Designing a minibinder for a PadR family regulator

A tyrosine stands on a helix of this bacterial PadR family transcriptional regulator, offering a binder both a ring to lean on and a hydroxyl to hydrogen-bond with. The surrounding site mixes aromatic side chains, a proline and charged groups.

The target: MRGRGSAGHGHKGERRRPPGGRVRSIVQPRVLFLLVQKAAYGYELMEELNKAEGAAIDPALLYRTLHRFQADGLVSSTWDTDAPGAARRVYEITAEGLEYLHAWVVELVRTRERLDRFLHEYEVYFREERR

The starting design, an 81-residue minibinder: QKIVTLAELIVIDMAANGFFELLERKGITDEQVNENNIEEVHRQFMEGFLANADANGIKGEEKKEHAALASKIFYSLVYNQ

Backbone model:
Amino acid sequence: MRGRGSAGHGHKGERRRPPGGRVRSIVQPRVLFLLVQKAAYGYELMEELNKAEGAAIDPALLYRTLHRFQADGLVSSTWDTDAPGAARRVYEITAEGLEYLHAWVVELVRTRERLDRFLHEYEVYFREERR
Amino acid sequence: QKIVTLAELIVIDMAANGFFELLERKGITDEQVNENNIEEVHRQFMEGFLANADANGIKGEEKKEHAALASKIFYSLVYNQ
Repeated sequence: MRGRGSAGHGHKGERRRPPGGRVRSIVQPRVLFLLVQKAAYGYELMEELNKAEGAAIDPALLYRTLHRFQADGLVSSTWDTDAPGAARRVYEITAEGLEYLHAWVVELVRTRERLDRFLHEYEVYFREERR
Repeated sequence: QKIVTLAELIVIDMAANGFFELLERKGITDEQVNENNIEEVHRQFMEGFLANADANGIKGEEKKEHAALASKIFYSLVYNQ
């Protein structure tokens, strides 16, 4: 396309790949959901998120998320000095965090419905395609 | 697609918690870490991280590896939104 533009042809060539799951990451609601199940250390949340995503997530994403959630009153944390090794921060969801998670899930359901509709239309079209 | 070890996750946790505790102590937010103060904030961050490592008996090559990871996390927290 065209475009104008530009400059900057510093690219080493383009690589094409399909958009990944990062476009609509569910890391943030997953963090709240894990904390609904039990209070947890940040490293435990990282471990569970890496399992759920099937790949290592960016730690900065998690810890900025936790910091923001704490600032917004959605989680709270305390030092656990009884943990083996170095003291670690334990996170716990608040009542406000649980309400936020429920609202987020409503939006996830709506998003799933839109995706299902598109995928159904896609599938019908190619099942009937003129080959 | 690299698997992060439990030991690395613990170091990342310590670094991230230390970063936000330092900022709270200085009375600034992560958005207020910028080109004018990042060298000093990084220096203070690493000083605190290394002191904590010493207090927990981490030394030698392991301490160097932890420090490198902590520094990487510091810059990630400052620059990645």

All structures and outcomes here are computed rather than measured, with each effect drawn from comparing how a model rates the predicted interfaces.

That tyrosine is the target's Tyr63, and the binder's first helix lies across it. Each candidate makes replacements in the parent, the best design so far. Replaced residues always belong to the binder.

1. What does Glu21Leu + Ser76Asn do? Glu21, in the first helix, hydrogen-bonds to target Trp79, and Ser76, in the third, has a backbone hydrogen bond with target Arg64. Result: the model sees no real difference. Leu21 still rests on Trp79 and Asn76 only grazes the target, so both hydrogen bonds seem dispensable.

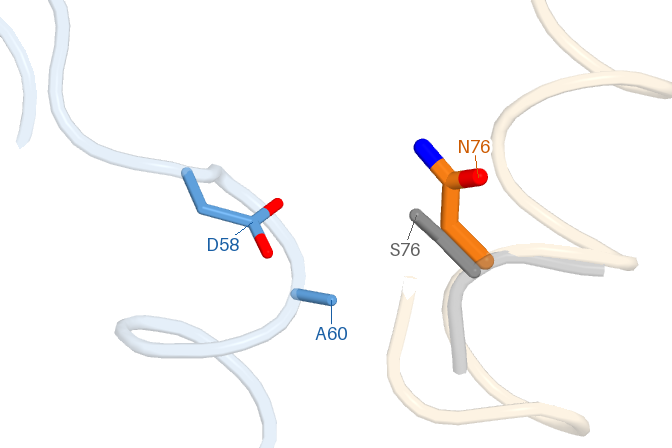
Ser76Asn beside target Asp58 and Ala60, with the old side chain gray, the new one orange and target residues blue. In every panel, a dashed line is a polar contact in that particular model; only those that persist from model to model count as bonds in the text.

2. How does Asn17Asp + Glu21Ala fare? Both original residues touch target Trp79 from the first helix, and Asn17 hydrogen-bonds to target Tyr91. Result: this candidate is less likely to bind, by the model. Asp17 trades its hydrogen bond for a salt bridge with target Arg89, while Ala21 makes no lasting contact. Reduced cover for Trp79 may be the cost, but either replacement could be responsible.

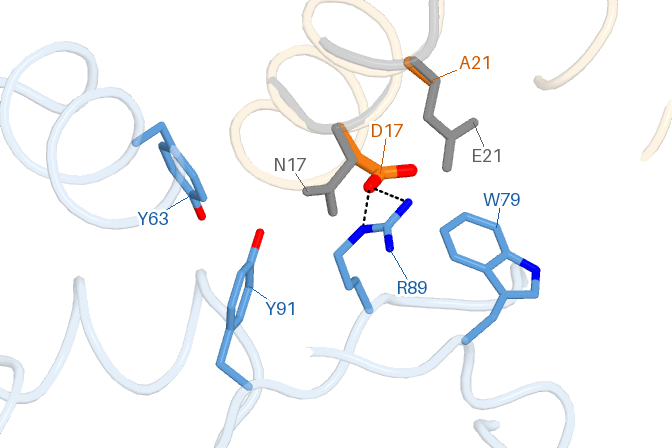
Asn17Asp + Glu21Ala with target Tyr63, Trp79, Arg89 and Tyr91.

3. What about Val4Met + Ser76Ala? Val4, in the opening loop, brushes target Asn50 and Ala56, and Ser76 bonds to target Arg64. Result: the predicted chance of binding holds steady. Met4 reaches target Pro59 without evident benefit. Ala76 keeps the backbone hydrogen bond, which needs no serine hydroxyl.

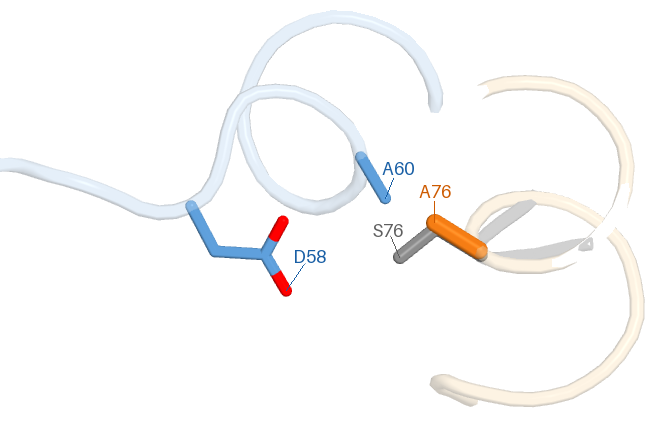
Ser76Ala near target Asp58 and Ala60.

4. Does Asn80Gln matter? Asn80, in the binder's tail, has a backbone hydrogen bond with target Arg64. Result: by the model, binding is about as likely as before. The longer Gln80 hydrogen-bonds to target Asp58 and lies against target Ala60, apparently an even trade.

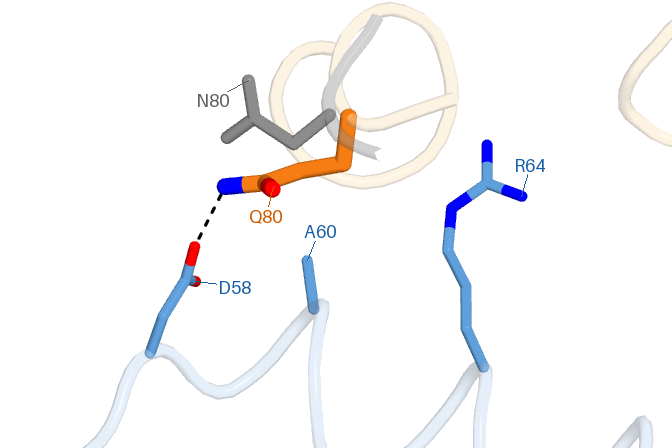
Asn80Gln with target Asp58, Ala60 and Arg64.

5. What comes of Leu6Ile + Asn80His? Leu6, early in the first helix, leans on target Tyr43, while Asn80 bonds to target Arg64. Result: the model puts candidate and parent level. Ile6 shifts to target Glu47, and His80 both touches and hydrogen-bonds to Arg64. The new contacts seem worth about as much as the old.

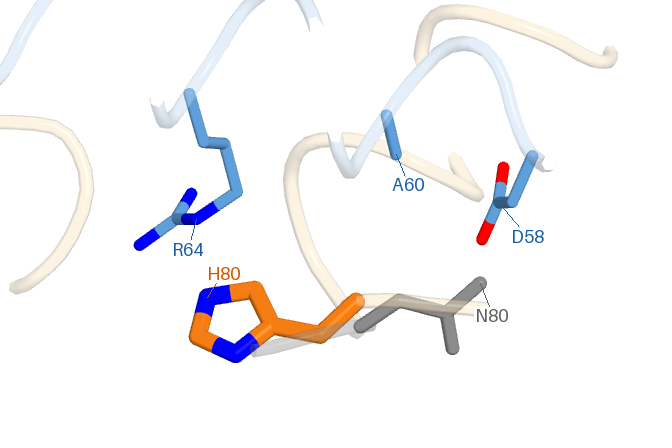
Asn80His with target Asp58, Ala60 and Arg64.

6. How does Leu6Arg compare? It puts a positive charge where leucine meets target Tyr43. Result: binding becomes more likely in the model, and this candidate is the new parent. Arg6 stays against Tyr43 and adds a salt bridge to target Glu47. Its long stem probably does the leucine's job while its tip pairs with the acid.

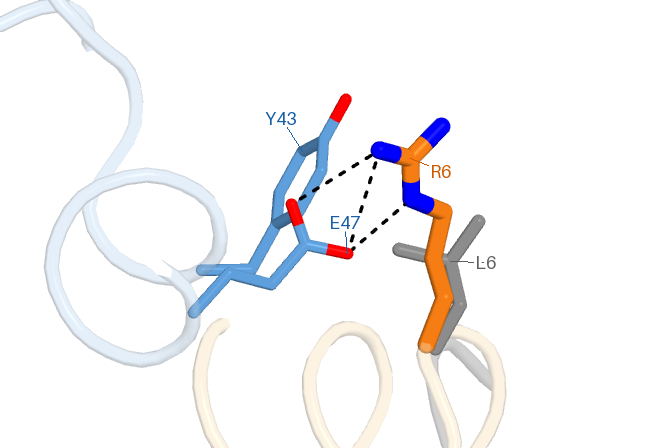
Leu6Arg beside target Tyr43 and Glu47.

7. What happens with Ile10Val + Gln81Met? Ile10, in the first helix, sits against target Tyr43 and Arg88, and the terminal Gln81 skims target Arg64. Result: the model finds this one less likely to bind. Val10 keeps Tyr43 but loses Arg88, and Met81 has no stable partner. The shorter reach of valine is a plausible cause, though it is not tested alone.

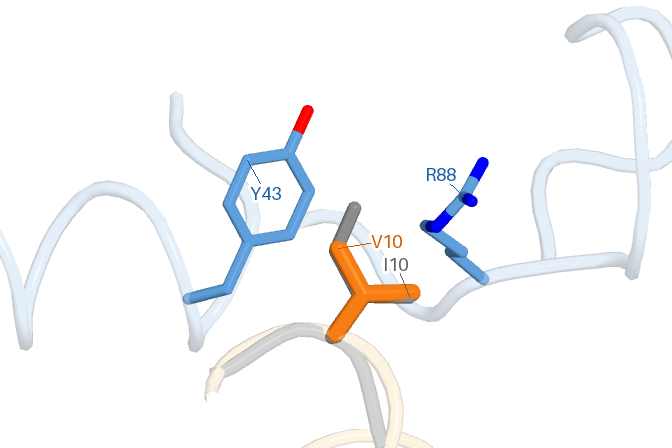
Ile10Val beside target Tyr43 and Arg88.

8. What does Phe20Tyr change? Phe20, in the first helix, nestles against target Tyr63, Arg64 and His67. Result: hardly anything, in predicted likelihood of binding. Tyr20 gives up Arg64 but holds Tyr63 and His67, suggesting that the ring matters more than the added hydroxyl.

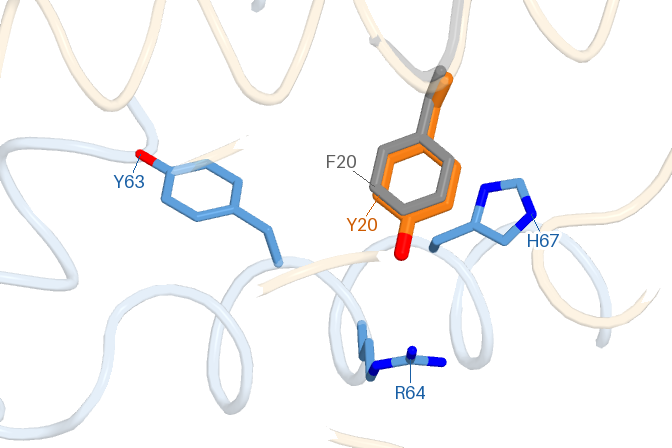
Phe20Tyr among target Tyr63, Arg64 and His67.

9. Where does Arg6Val + Asn56Tyr land? Arg6 engages target Tyr43 and Glu47, and Asn56, in the second helix, touches target Ala86. Result: it is far less likely to bind, by the model. Val6 loses Tyr43 and the salt bridge. Tyr56 hydrogen-bonds to the target backbone at Gly85 and Ala87, so either those bonds cannot offset the loss or the bulky ring brings a cost of its own.

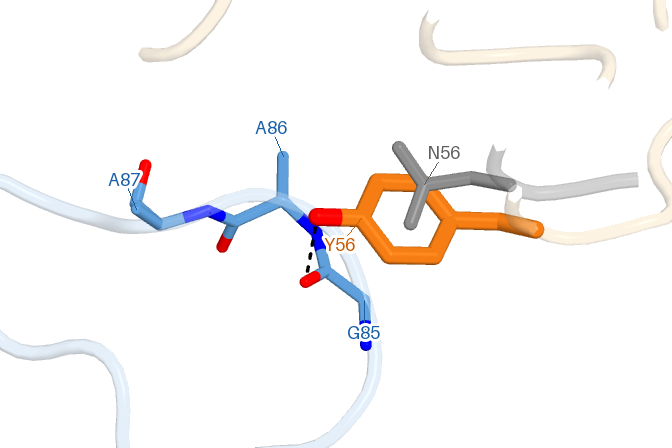
Asn56Tyr beside target Gly85, Ala86 and Ala87.

10. What follows from Arg6Leu + Leu9Ala? Arg6 pairs with target Glu47, and Leu9, a helical turn along, fits against target Tyr43, Met46 and Glu47. Result: the modelled chance of binding drops sharply. Both new residues touch only Tyr43, and the binder's Ile10, Phe20 and Ile73 also lose contacts. Undoing candidate 6 probably explains part of the drop, and a gap left by alanine may add to it.

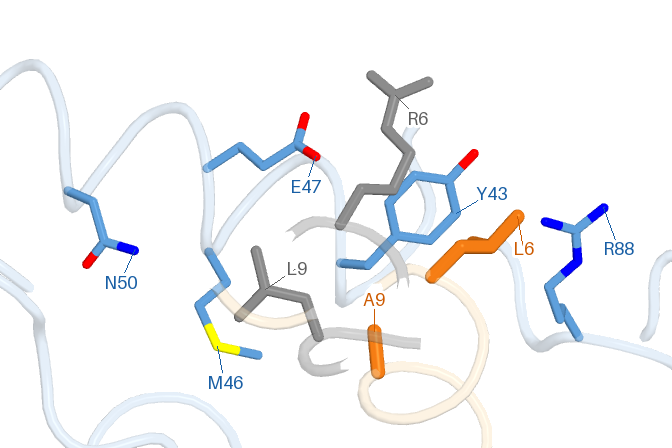
Arg6Leu + Leu9Ala with target Tyr43, Met46, Glu47, Asn50 and Arg88.

11. How about Phe20Thr + Gln81Asp? Phe20 covers target Tyr63, Arg64 and His67, whereas Gln81 scarcely reaches Arg64. Result: the model judges binding much less likely. Thr20 has no consistent contact, and Asp81 only brushes target Asp58. The missing ring is the likelier cause, although the new charge in the tail may contribute.

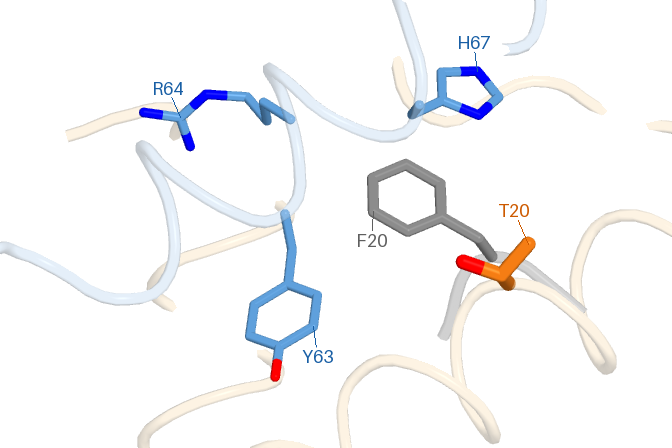
Phe20Thr with target Tyr63, Arg64 and His67.

12. What is the effect of Ala16Pro + Phe20Leu? Both original residues press on target Tyr63 from the first helix. Result: this candidate is far less likely to bind, and the model cannot place it with confidence. That leaves no reliable contacts to interpret. Proline lacks the backbone hydrogen a helix needs and may distort it, while leucine removes the aromatic ring.

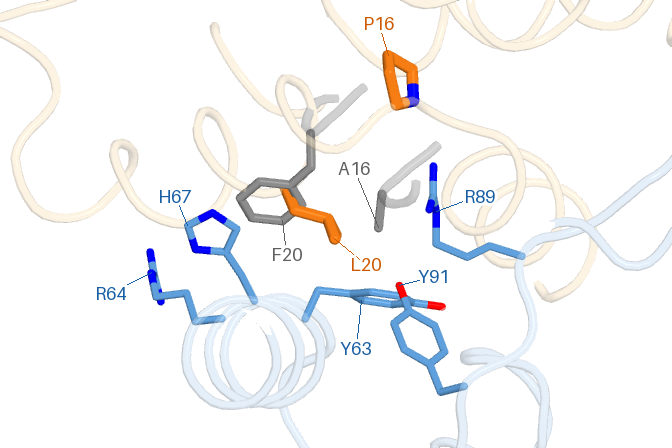
Ala16Pro + Phe20Leu with target Tyr63, Arg64, His67, Arg89 and Tyr91.

13. How does Leu9Asn + Phe20Ala turn out? Leu9 meets target Tyr43, Met46 and Glu47, and Phe20 meets target Tyr63, Arg64 and His67. Result: binding is much less likely, by the model. Asn9 still reaches Tyr43 and Met46, but Ala20 holds on to nothing. A polar amide on a greasy patch and the absent ring could both hurt.

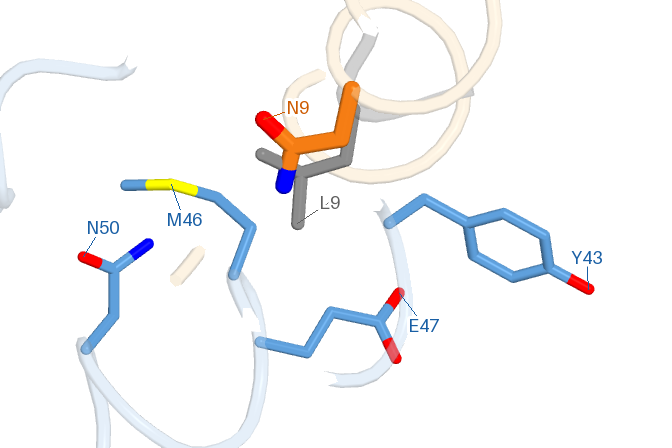
Leu9Asn among target Tyr43, Met46, Glu47 and Asn50.

14. What does Val4Tyr + Phe20Tyr do? Val4 just grazes target Ala56, while Phe20 lies on target Tyr63, Arg64 and His67. Result: the model rates it more likely to bind, and both replacements pass into the parent. Tyr4 settles on target Pro59, and Tyr20 keeps Tyr63 and His67. Elsewhere, binder Gln1 gains target Ala56 and Asp58, while binder Ile73 leaves Pro59. Since Phe20Tyr alone is neutral, Tyr4 probably supplies the gain. Its flat ring may suit proline better than the methionine of candidate 3 does.

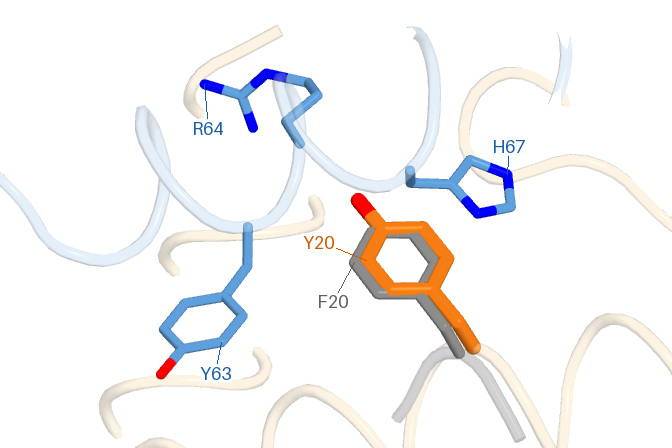
Phe20Tyr beside target Tyr63, Arg64 and His67.

15. What about Met14Asp + Asn17Ile? In the first helix, Met14 touches target Ala86, while Asn17 touches target Arg89 and hydrogen-bonds to target Tyr91. Result: the predicted likelihood of binding rises, making this the parent. Asp14 and its neighbor Asp13 form salt bridges with target Arg88, and Ile17 lies on target Trp79 and Arg89. Charge pairing and nonpolar packing may both help, but their shares cannot be separated.

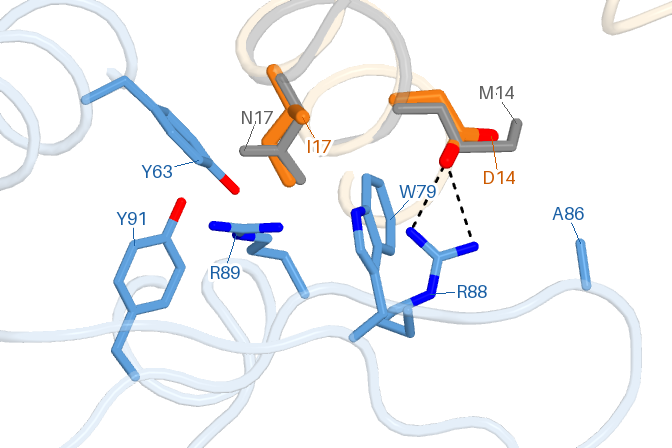
Met14Asp + Asn17Ile with target Tyr63, Trp79, Ala86, Arg88, Arg89 and Tyr91.

16. How does Ile10Lys + Asp14Ser fare? Ile10 rests on target Tyr43, and Asp14 pairs with target Arg88. Result: it is about as likely to bind as the parent, by the model. Ser14 loses the salt bridge, while Lys10 lies along Tyr43 and Arg88 and makes a backbone hydrogen bond with the latter. Either lysine compensates or the Asp14 bridge is worth little.

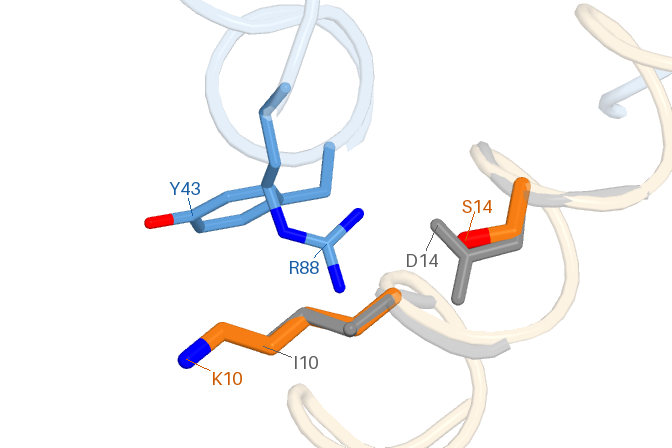
Ile10Lys + Asp14Ser beside target Tyr43 and Arg88.

17. Does Tyr20Phe make a difference? Tyr20 sits against target Tyr63 and His67. Result: the prediction is essentially unchanged, so the parent keeps tyrosine. Phe20 regains target Arg64, while binder Glu31 loses a salt bridge to target Arg68. As in candidate 8, the two rings look interchangeable.

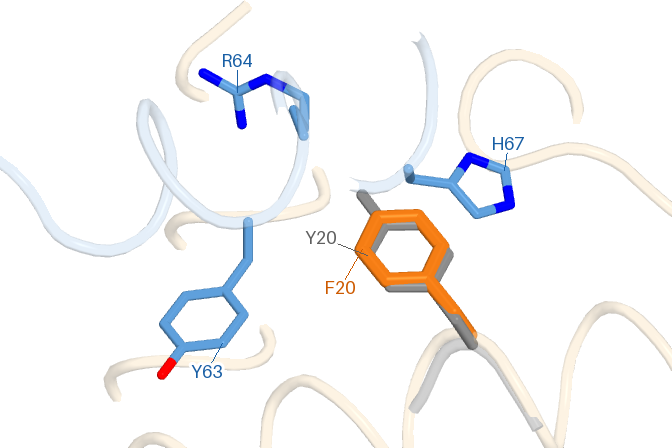
Tyr20Phe among target Tyr63, Arg64 and His67.

18. What comes of Asp13Ser + Asn80Ser? Asp13 hydrogen-bonds to target Tyr63 and pairs with target Arg88, and Asn80 touches and hydrogen-bonds to target Arg64. Result: the model considers binding less likely. Ser13 keeps the bond to Tyr63, but neither it nor binder Asp14 bridges to Arg88, and Ser80 has only a backbone bond with Arg64. The lost charge pairing is a likely cause, though the tail may share the blame.

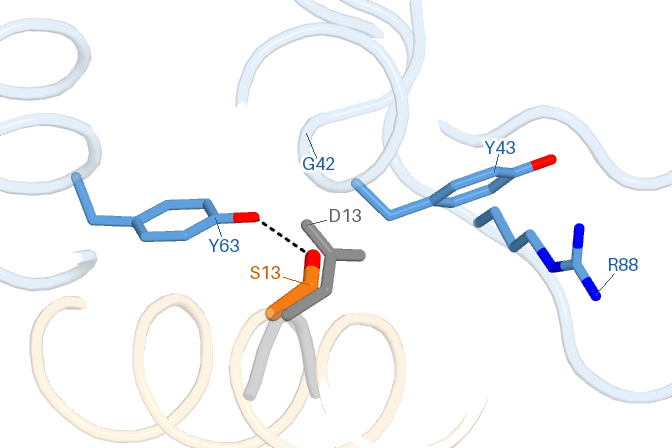
Asp13Ser with target Gly42, Tyr43, Tyr63 and Arg88.

The best design overall is candidate 15, which carries Val4Tyr + Leu6Arg + Met14Asp + Asn17Ile + Phe20Tyr. By the model it is far more likely to bind than the start, and its interface is predicted with confidence.

Its sequence: QKIYTRAELIVIDDAAIGFYELLERKGITDEQVNENNIEEVHRQFMEGFLANADANGIKGEEKKEHAALASKIFYSLVYNQ

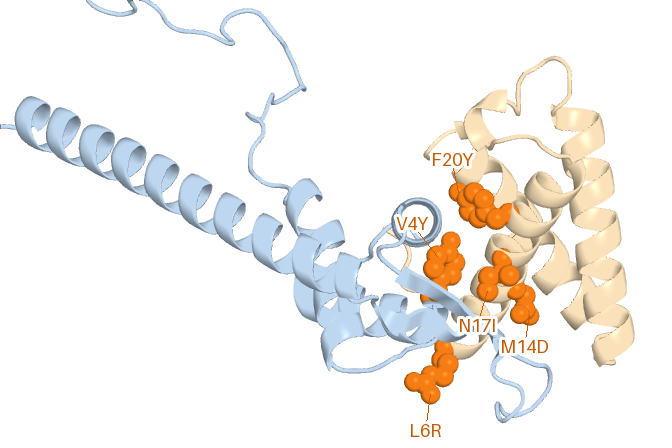
The final complex, with the target pale blue, the binder pale orange and side chains that differ from the start as orange spheres.

The predictions favor a binder whose first helix carries most of the interface. Around target Tyr63, that means Asp13, a small Ala16 and an aromatic ring, phenylalanine or tyrosine, at position 20. At target Tyr43, Met46 and Glu47, they favor Arg6 for both packing and charge, a nonpolar Leu9, and isoleucine or perhaps lysine at position 10. Tyr4 appears to suit target Pro59. Acidic side chains facing target Arg88 do well in combination with Ile17 against target Trp79. Binder positions 76 and 80, near target Arg64, accept several side chains.

The changes to avoid come from paired replacements, so each is an inference: removing the ring at position 20, putting a small or polar residue at 9, shortening 6 or 10 to valine, dropping the charge at 13, combining Asp17 with Ala21, and placing proline within the first helix.